The target was a KTSC domain-containing protein, or possibly one domain of it, and the binder was a nanobody.

Target sequence: MNGNIEIKEWSTNDFKGKVAQRLMTDRVRFCYDPEQGIVFTAPEEYVKELIYKLMVCDGVKRRPNIYEYNK

Starting nanobody: QVQLQESGGGLEQAGDSLRLSCAASGLTSSTDPMGWFRQAPGKEREFVAYINPRLGITYYTNSVKGRFTISRDNAKNTVYLQMNSLKPEDTAVYYCARSSGKYFGVGEEDFDYWGQGTQVTVSS

Structure prediction before any mutation:
């Protein structure tokens, strides 16, 4: 891996309110679908930091399942 | 067509409270996100507060957290902005906005419909 940043599409149904608030703070746009949950576009490193902040700062009690949306 | 009408603006002293109202008419969804923006003289319009009934969330710009509260009366199709502990820097024209689009966010481009604005002036 040569370290280039790749933008991917992500989806989650976990902790949607807290996820949405974090995305809004970061000015990351997102869609909401009742079946697929919150869908947003970001680099994988952003998602790792988002999960960390949700767990450490926002008090979620389990690791959120945020998965790459396959096309 | 959706129409938004703000009301409740006025002249207040620092430390006072004021409640703005935004009545929506026309074809609207009770679950559409709504927000408040403000524009001070000589500045760009900025985001203030957001409510999204589909997600059950509210969101605020940092300078108003703990002082302002956005709420919604679904029966009246009306959104409110309760402004407590007013400061002179809150002086602006306040605009109500509504999104019917696919994407959620807090930029001007994320909102499709805008009211005409109501003036809030806070003297020290």
């Amino acid at each position: 891996m040569n370290g280039n940043i790749e933008i991917k599409e992500w989806s989650t149904n976990d902790f949607k309110g807290k996820v949405a608030q974090r995305l809004m703070t970061d000015r990351v746009r997102f869609c909401y679908d009742p079946e697929q949950g919150i869908v947003f576009t970001a680099p994988e490193e952003y998602v790792k930091e988002l999960i960390y902040k949700l767990m450490v700062c926002d008090g979620v009690k389990r690791r959120p399942n945020i998965y790459e949306y396959n096309k | 067509q959706v129409q938004l009408q703000e009301s409740g603006g006025g002249l207040e002293q620092a430390g006072d409270s004021l409640r703005l109202s935004c009545a929506a008419s026309g074809l609207t969804s009770s679950t559409d996100p709504m927000g408040w923006f403000r524009q001070a003289p000589g500045k760009e319009r900025e985001f203030v507060a957001y409510i999204n009934p589909r997600l059950g969330i509210t969101y605020y710009t940092n300078s108003v957290k703990g002082r302002f509260t956005i709420s919604r009366d679904n029966a009246k199709n009306t959104v409110y902005l309760q402004m407590n502990s007013l400061k002179p820097e809150d002086t602006a024209v306040y605009y109500c906005a509504r999104s019917s689009g696919k994407y959620f966010g807090v930029g001007e481009e994320d909102f499709d419909y805008w009211g005409q604005g109501t003036q809030v002036t806070v003297s020290s």

The site combined a helical stretch, including Gly17, Gln21, Met24 and Thr25, with the neighbouring loop and strand residues Arg29, Phe30, Cys31 and Tyr32. The nanobody met it with CDR2 and CDR3, numbered here sequentially along the chain. Every structure and outcome came from prediction, and no binding was measured.

The first variant was p.Leu55Asn, in CDR2, where the leucine lay against the target's Phe30 and Tyr32. It ranked far lower than the starting design and was dropped. The complex could not be modelled with confidence, perhaps because a polar amide was a poor partner for aromatic rings.

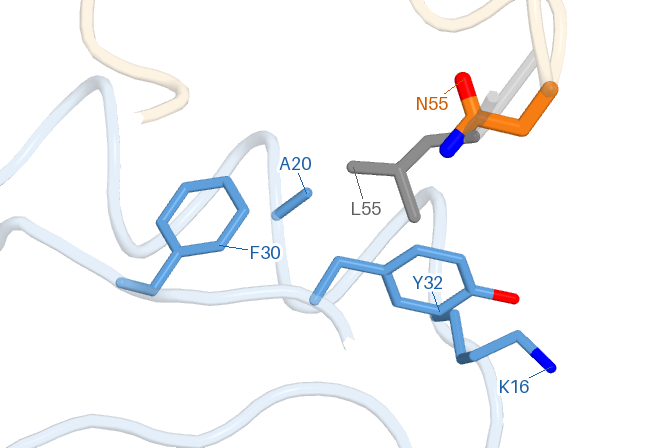
p.Leu55Asn overlaid on the earlier pose, with the old side chain gray, the new one orange, and target Lys16, Ala20, Phe30 and Tyr32 blue. The close-ups each come from a single predicted structure, whose polar contacts are dashed; the description keeps to bonds found in a majority of the models.

Nearby, p.Tyr59Phe changed a residue that touched the target's Met24 and Thr25 and hydrogen-bonded to the latter. This variant ranked higher and became the working design. Phenylalanine kept the packing without the hydrogen bond, so the hydroxyl may not have repaid the cost of shedding its water.

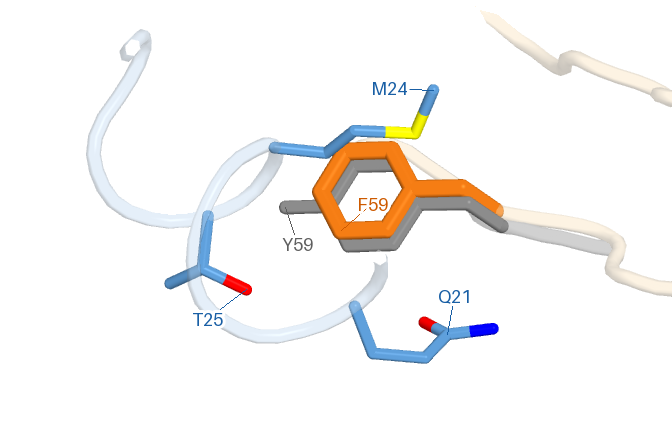
p.Tyr59Phe with target Gln21, Met24 and Thr25.

In CDR3, p.Phe104Gln replaced a ring that rested on the target's Phe30 and Tyr32, at a position whose backbone hydrogen-bonded to that of Phe30. It ranked higher and was carried forward. Glutamine retained the bond and the Phe30 packing but left Tyr32, while the binder's Ile57 lost touch with Met24. Lost contacts did not explain the gain, though a polar side chain may have suited this spot.

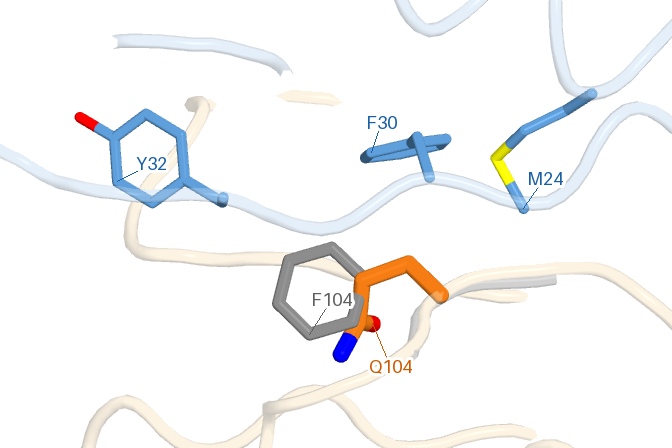
p.Phe104Gln with target Met24, Phe30 and Tyr32.

With p.Leu55Val, the residue facing the target's Phe30 and Tyr32 was shortened. The variant ranked lower and was set aside. Valine touched the target's Ile38 instead of the rings, and the binder's Ile57 picked up Ala20. Alongside the asparagine result, this suggested that leucine's reach mattered as well as its hydrophobicity.

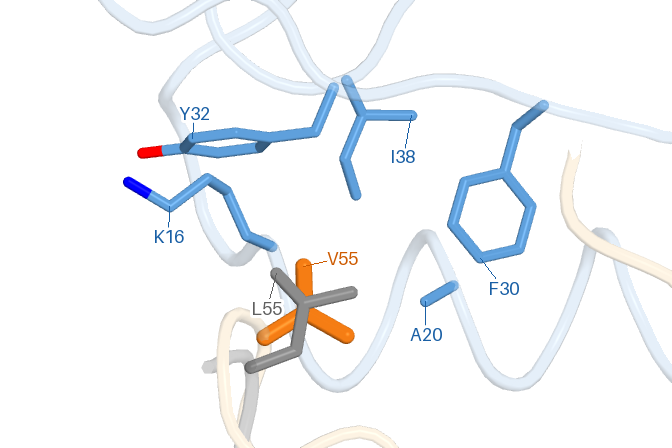
p.Leu55Val with target Phe30, Tyr32 and Ile38.

Next came p.Thr58Ser/p.Tyr103Trp. The threonine's backbone had hydrogen-bonded to the target's Gln21, and the tyrosine had leaned on Arg29 and Cys31. The pair ranked higher, and both entered the working design. Serine preserved the bond, while tryptophan added Phe30 to the existing contacts. Its broader ring plausibly covered this patch better, but neither mutation was tested alone.

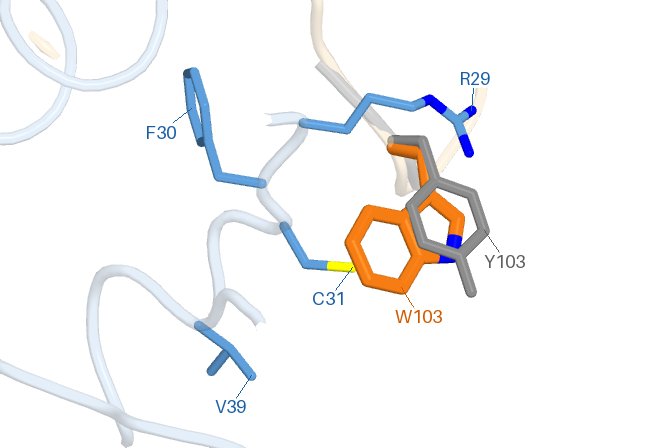
p.Tyr103Trp with target Arg29, Phe30 and Cys31.

The mutation p.Tyr50Phe took the hydroxyl from a CDR2 ring lying on the target's Met24. Ranking lower, it was discarded. Phenylalanine still met Met24, and the binder's Leu55 gained the target's Lys16, so the contacts left the decline unexplained.

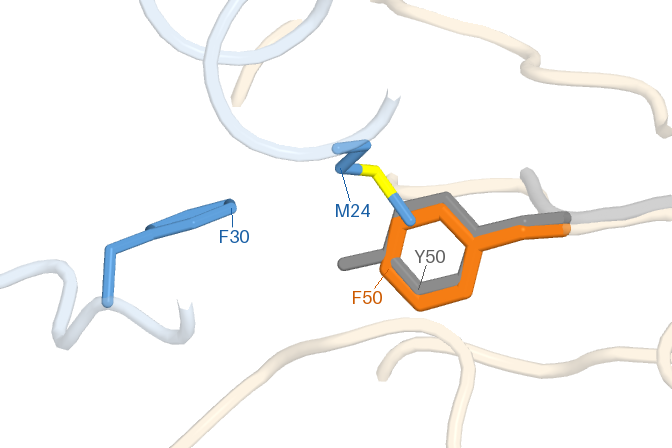
p.Tyr50Phe with target Met24 and Phe30.

In p.Phe59Tyr/p.Gln104Leu, the outgoing phenylalanine had covered the target's Met24 and Thr25, and the glutamine had packed and backbone-bonded with Phe30. This combination ranked far below the working design. Tyrosine regained the Thr25 hydrogen bond and touched Gln21, which the binder's Ile57 lost; leucine kept glutamine's contacts. Restoring the hydroxyl, removing the amide, or both could have been responsible.

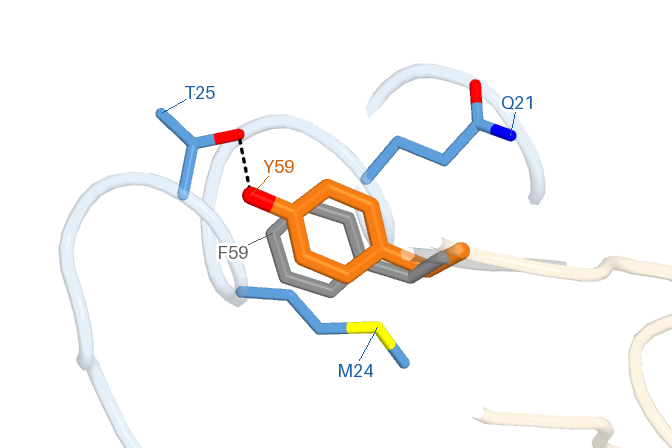
p.Phe59Tyr with target Gln21, Met24 and Thr25.

The variant p.Ile57Thr/p.Asp110Pro altered both loops. The CDR2 isoleucine had sat against the target's Gly17 and Gln21, and the CDR3 aspartate had formed a salt bridge with Arg29. It ranked far lower and was not kept. The nanobody adopted a different pose, with Thr57 hydrogen-bonded to the target's Glu49 and Pro110 against its Tyr52. Losing either the nonpolar packing or the charge pair might have unsettled the original arrangement.

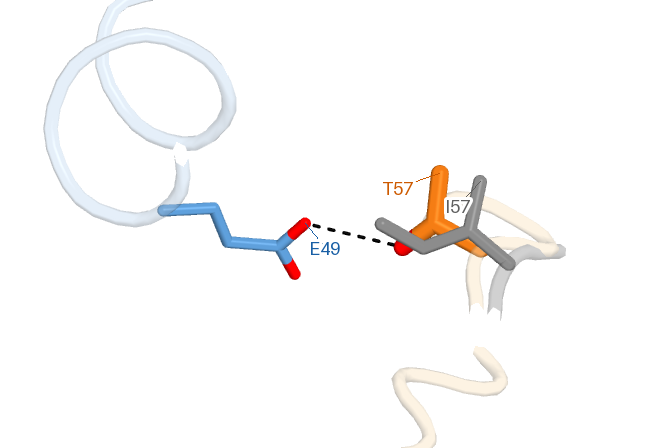
p.Ile57Thr with target Glu49, the old binder overlaid on the new pose.

Then p.Phe59Tyr/p.Asp110Trp changed the ring over the target's Met24 and Thr25 together with the acidic partner of Arg29. The working design stayed, as this variant ranked far lower. No reliable pose emerged. Tryptophan could not supply a salt bridge, a possible cause, although the accompanying tyrosine had already been disfavored.

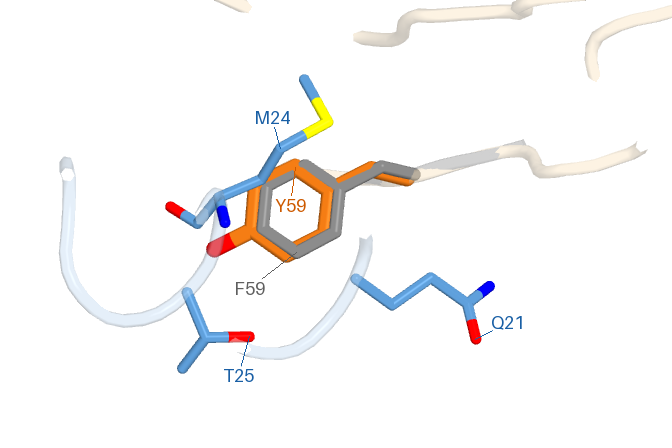
p.Phe59Tyr overlaid on the earlier pose, with target Gln21, Met24 and Thr25.

At Gly105 in CDR3, which only grazed the target's Met24, the mutation was p.Gly105Arg. It ranked far lower and was abandoned. The prediction found no convincing placement for the nanobody. Arginine may have been too bulky, been repelled by the target's Arg29, or disturbed a loop shape that needed glycine.

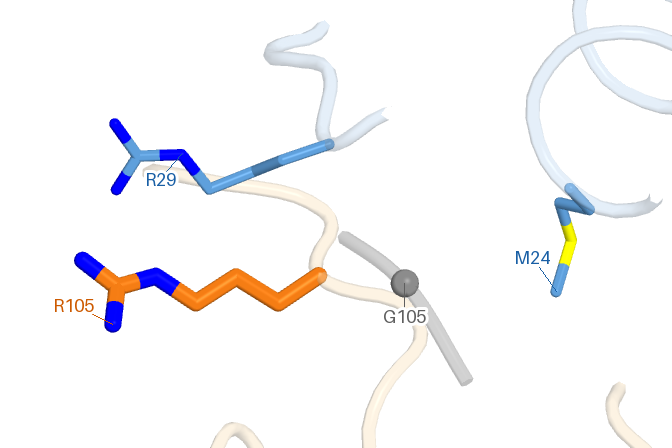
p.Gly105Arg with target Met24 and Arg29.

The reversion p.Gln104Phe replaced the glutamine packed and backbone-bonded against the target's Phe30. The result ranked far lower, so glutamine remained. Phenylalanine kept those contacts and recovered Tyr32, while the binder's Ile57 traded Gln21 for Met24. The preference for glutamine thus held beside Ser58 and Trp103, possibly because the ring shifted how CDR2 sat on the helix.

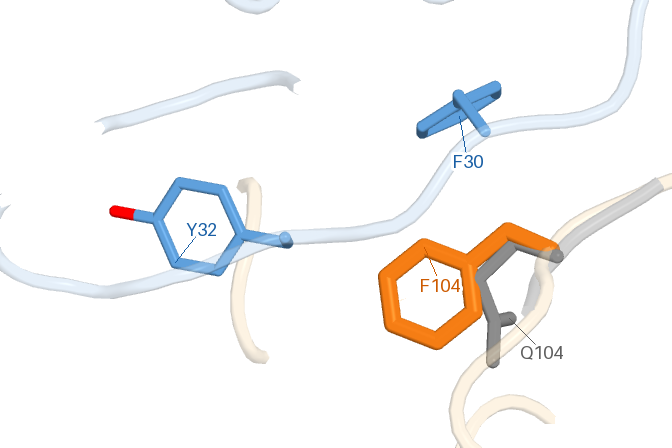
p.Gln104Phe with target Phe30 and Tyr32.

Both residues changed in p.Phe59Trp/p.Trp103Asp were aromatic, the first lying on the target's Met24 and Thr25, the second across Arg29, Phe30 and Cys31. This pair ranked far lower and went no further. Its pose was too uncertain to interpret. Aspartate probably sacrificed broad packing, and tryptophan may have crowded the helix, but their effects could not be separated.

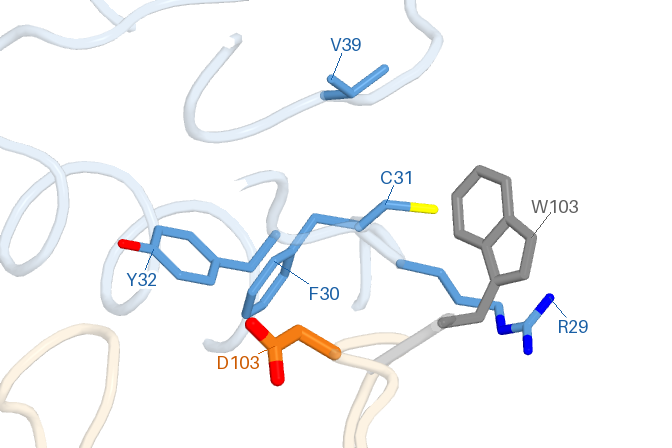
p.Trp103Asp overlaid on the earlier pose, with target Arg29, Phe30 and Cys31.

Elsewhere in CDR3, p.Lys102Pro replaced a lysine resting on the target's Cys31. It ranked about level with the working design, which was retained. Proline merely brushed Phe30, Cys31 and Tyr32, and the binder's Leu55 gained Lys16 on the target. The lysine's charge apparently contributed little.

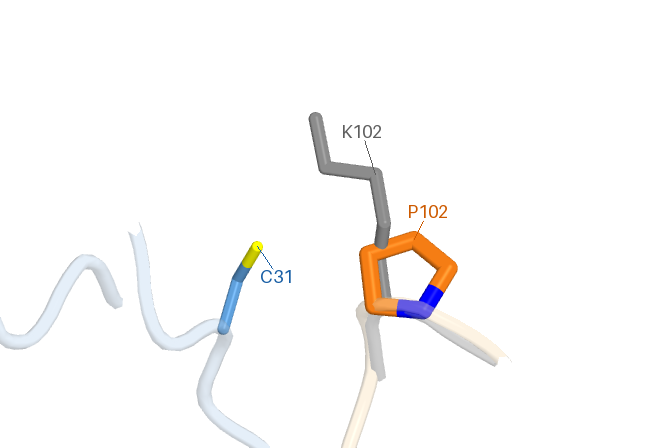
p.Lys102Pro with target Cys31.

The mutation p.Val106Thr introduced a hydroxyl where a CDR3 valine touched the target's Met24 and Arg27. The ranking was essentially unchanged, and valine stayed. Threonine made only faint contact with those residues, suggesting that close packing here was dispensable.

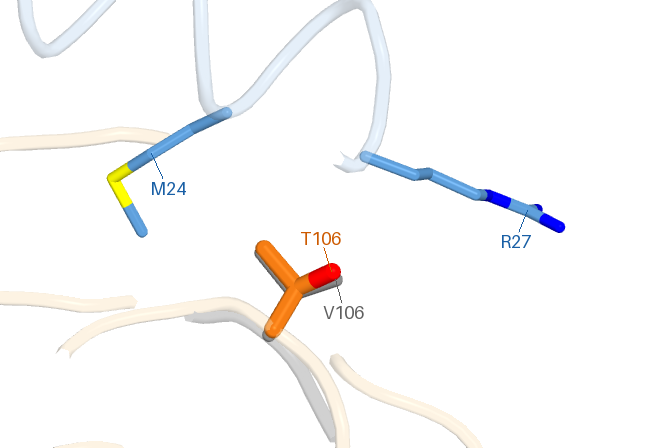
p.Val106Thr with target Met24 and Arg27.

In p.Ser58Asn/p.Lys102Tyr, the serine had bonded through its backbone to the target's Gln21, and the lysine had touched Cys31. This variant ranked about the same and was not adopted. Both interactions survived, while the binder's Phe59 gained Gln21 and its Arg54 lost Tyr32. A backbone bond can persist across side chains, which may explain the tolerance at position 58.

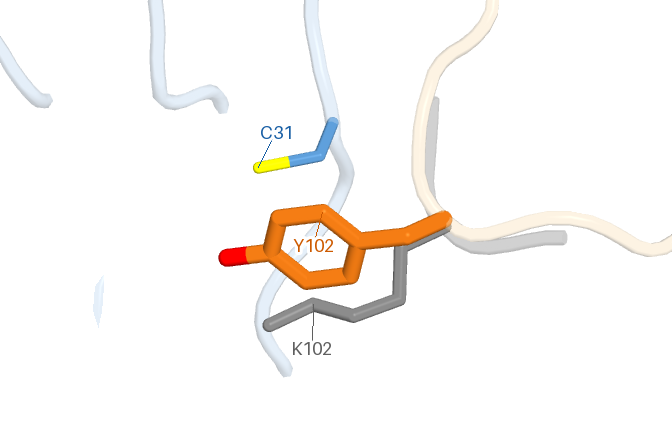
p.Lys102Tyr with target Cys31.

With p.Gln104Met, a flexible nonpolar chain replaced the glutamine that packed and backbone-bonded with the target's Phe30. It ranked far lower, leaving the working design in place. Methionine kept both interactions and added Tyr32. Every nonpolar residue tried here had trailed glutamine, leucine only as part of a pair, which pointed to a preference for the amide that the contacts did not explain.

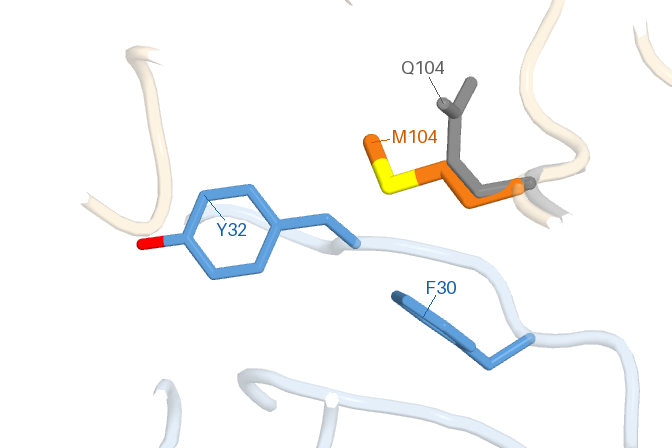
p.Gln104Met with target Phe30 and Tyr32.

The best design overall carried p.Thr58Ser/p.Tyr59Phe/p.Tyr103Trp/p.Phe104Gln. It ranked far higher than the starting nanobody, and its interface was predicted with moderate confidence.

Final nanobody: QVQLQESGGGLEQAGDSLRLSCAASGLTSSTDPMGWFRQAPGKEREFVAYINPRLGISFYTNSVKGRFTISRDNAKNTVYLQMNSLKPEDTAVYYCARSSGKWQGVGEEDFDYWGQGTQVTVSS

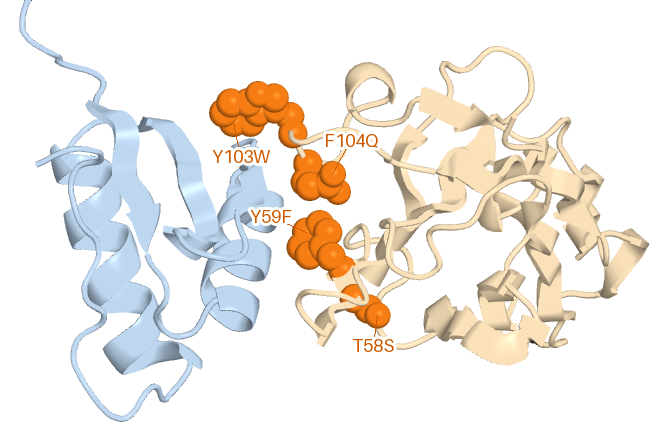
The final complex, with the target pale blue, the binder pale orange, and side chains differing from the start as orange spheres.

Against this target, the predictions favored a largely hydrophobic CDR2: Leu55 reaching the target's Phe30 and Tyr32, Phe59 over Met24 and Thr25, and Tyr50, hydroxyl included, on Met24. In CDR3 they favored glutamine at 104, with its backbone bonded to Phe30, and glycine at 105. On the weaker evidence of paired mutations, they also favored a broad aromatic at 103 across Arg29, Phe30 and Cys31, isoleucine at 57 against the helix, and aspartate at 110 opposite Arg29.

Binder positions 58, 102 and 106 tolerated the alternatives tried. The predictions argued against a shorter or polar residue at 55, tyrosine at 59, a nonpolar residue at 104 and arginine at 105, and an extra contact or hydrogen bond was no guarantee of a higher rank.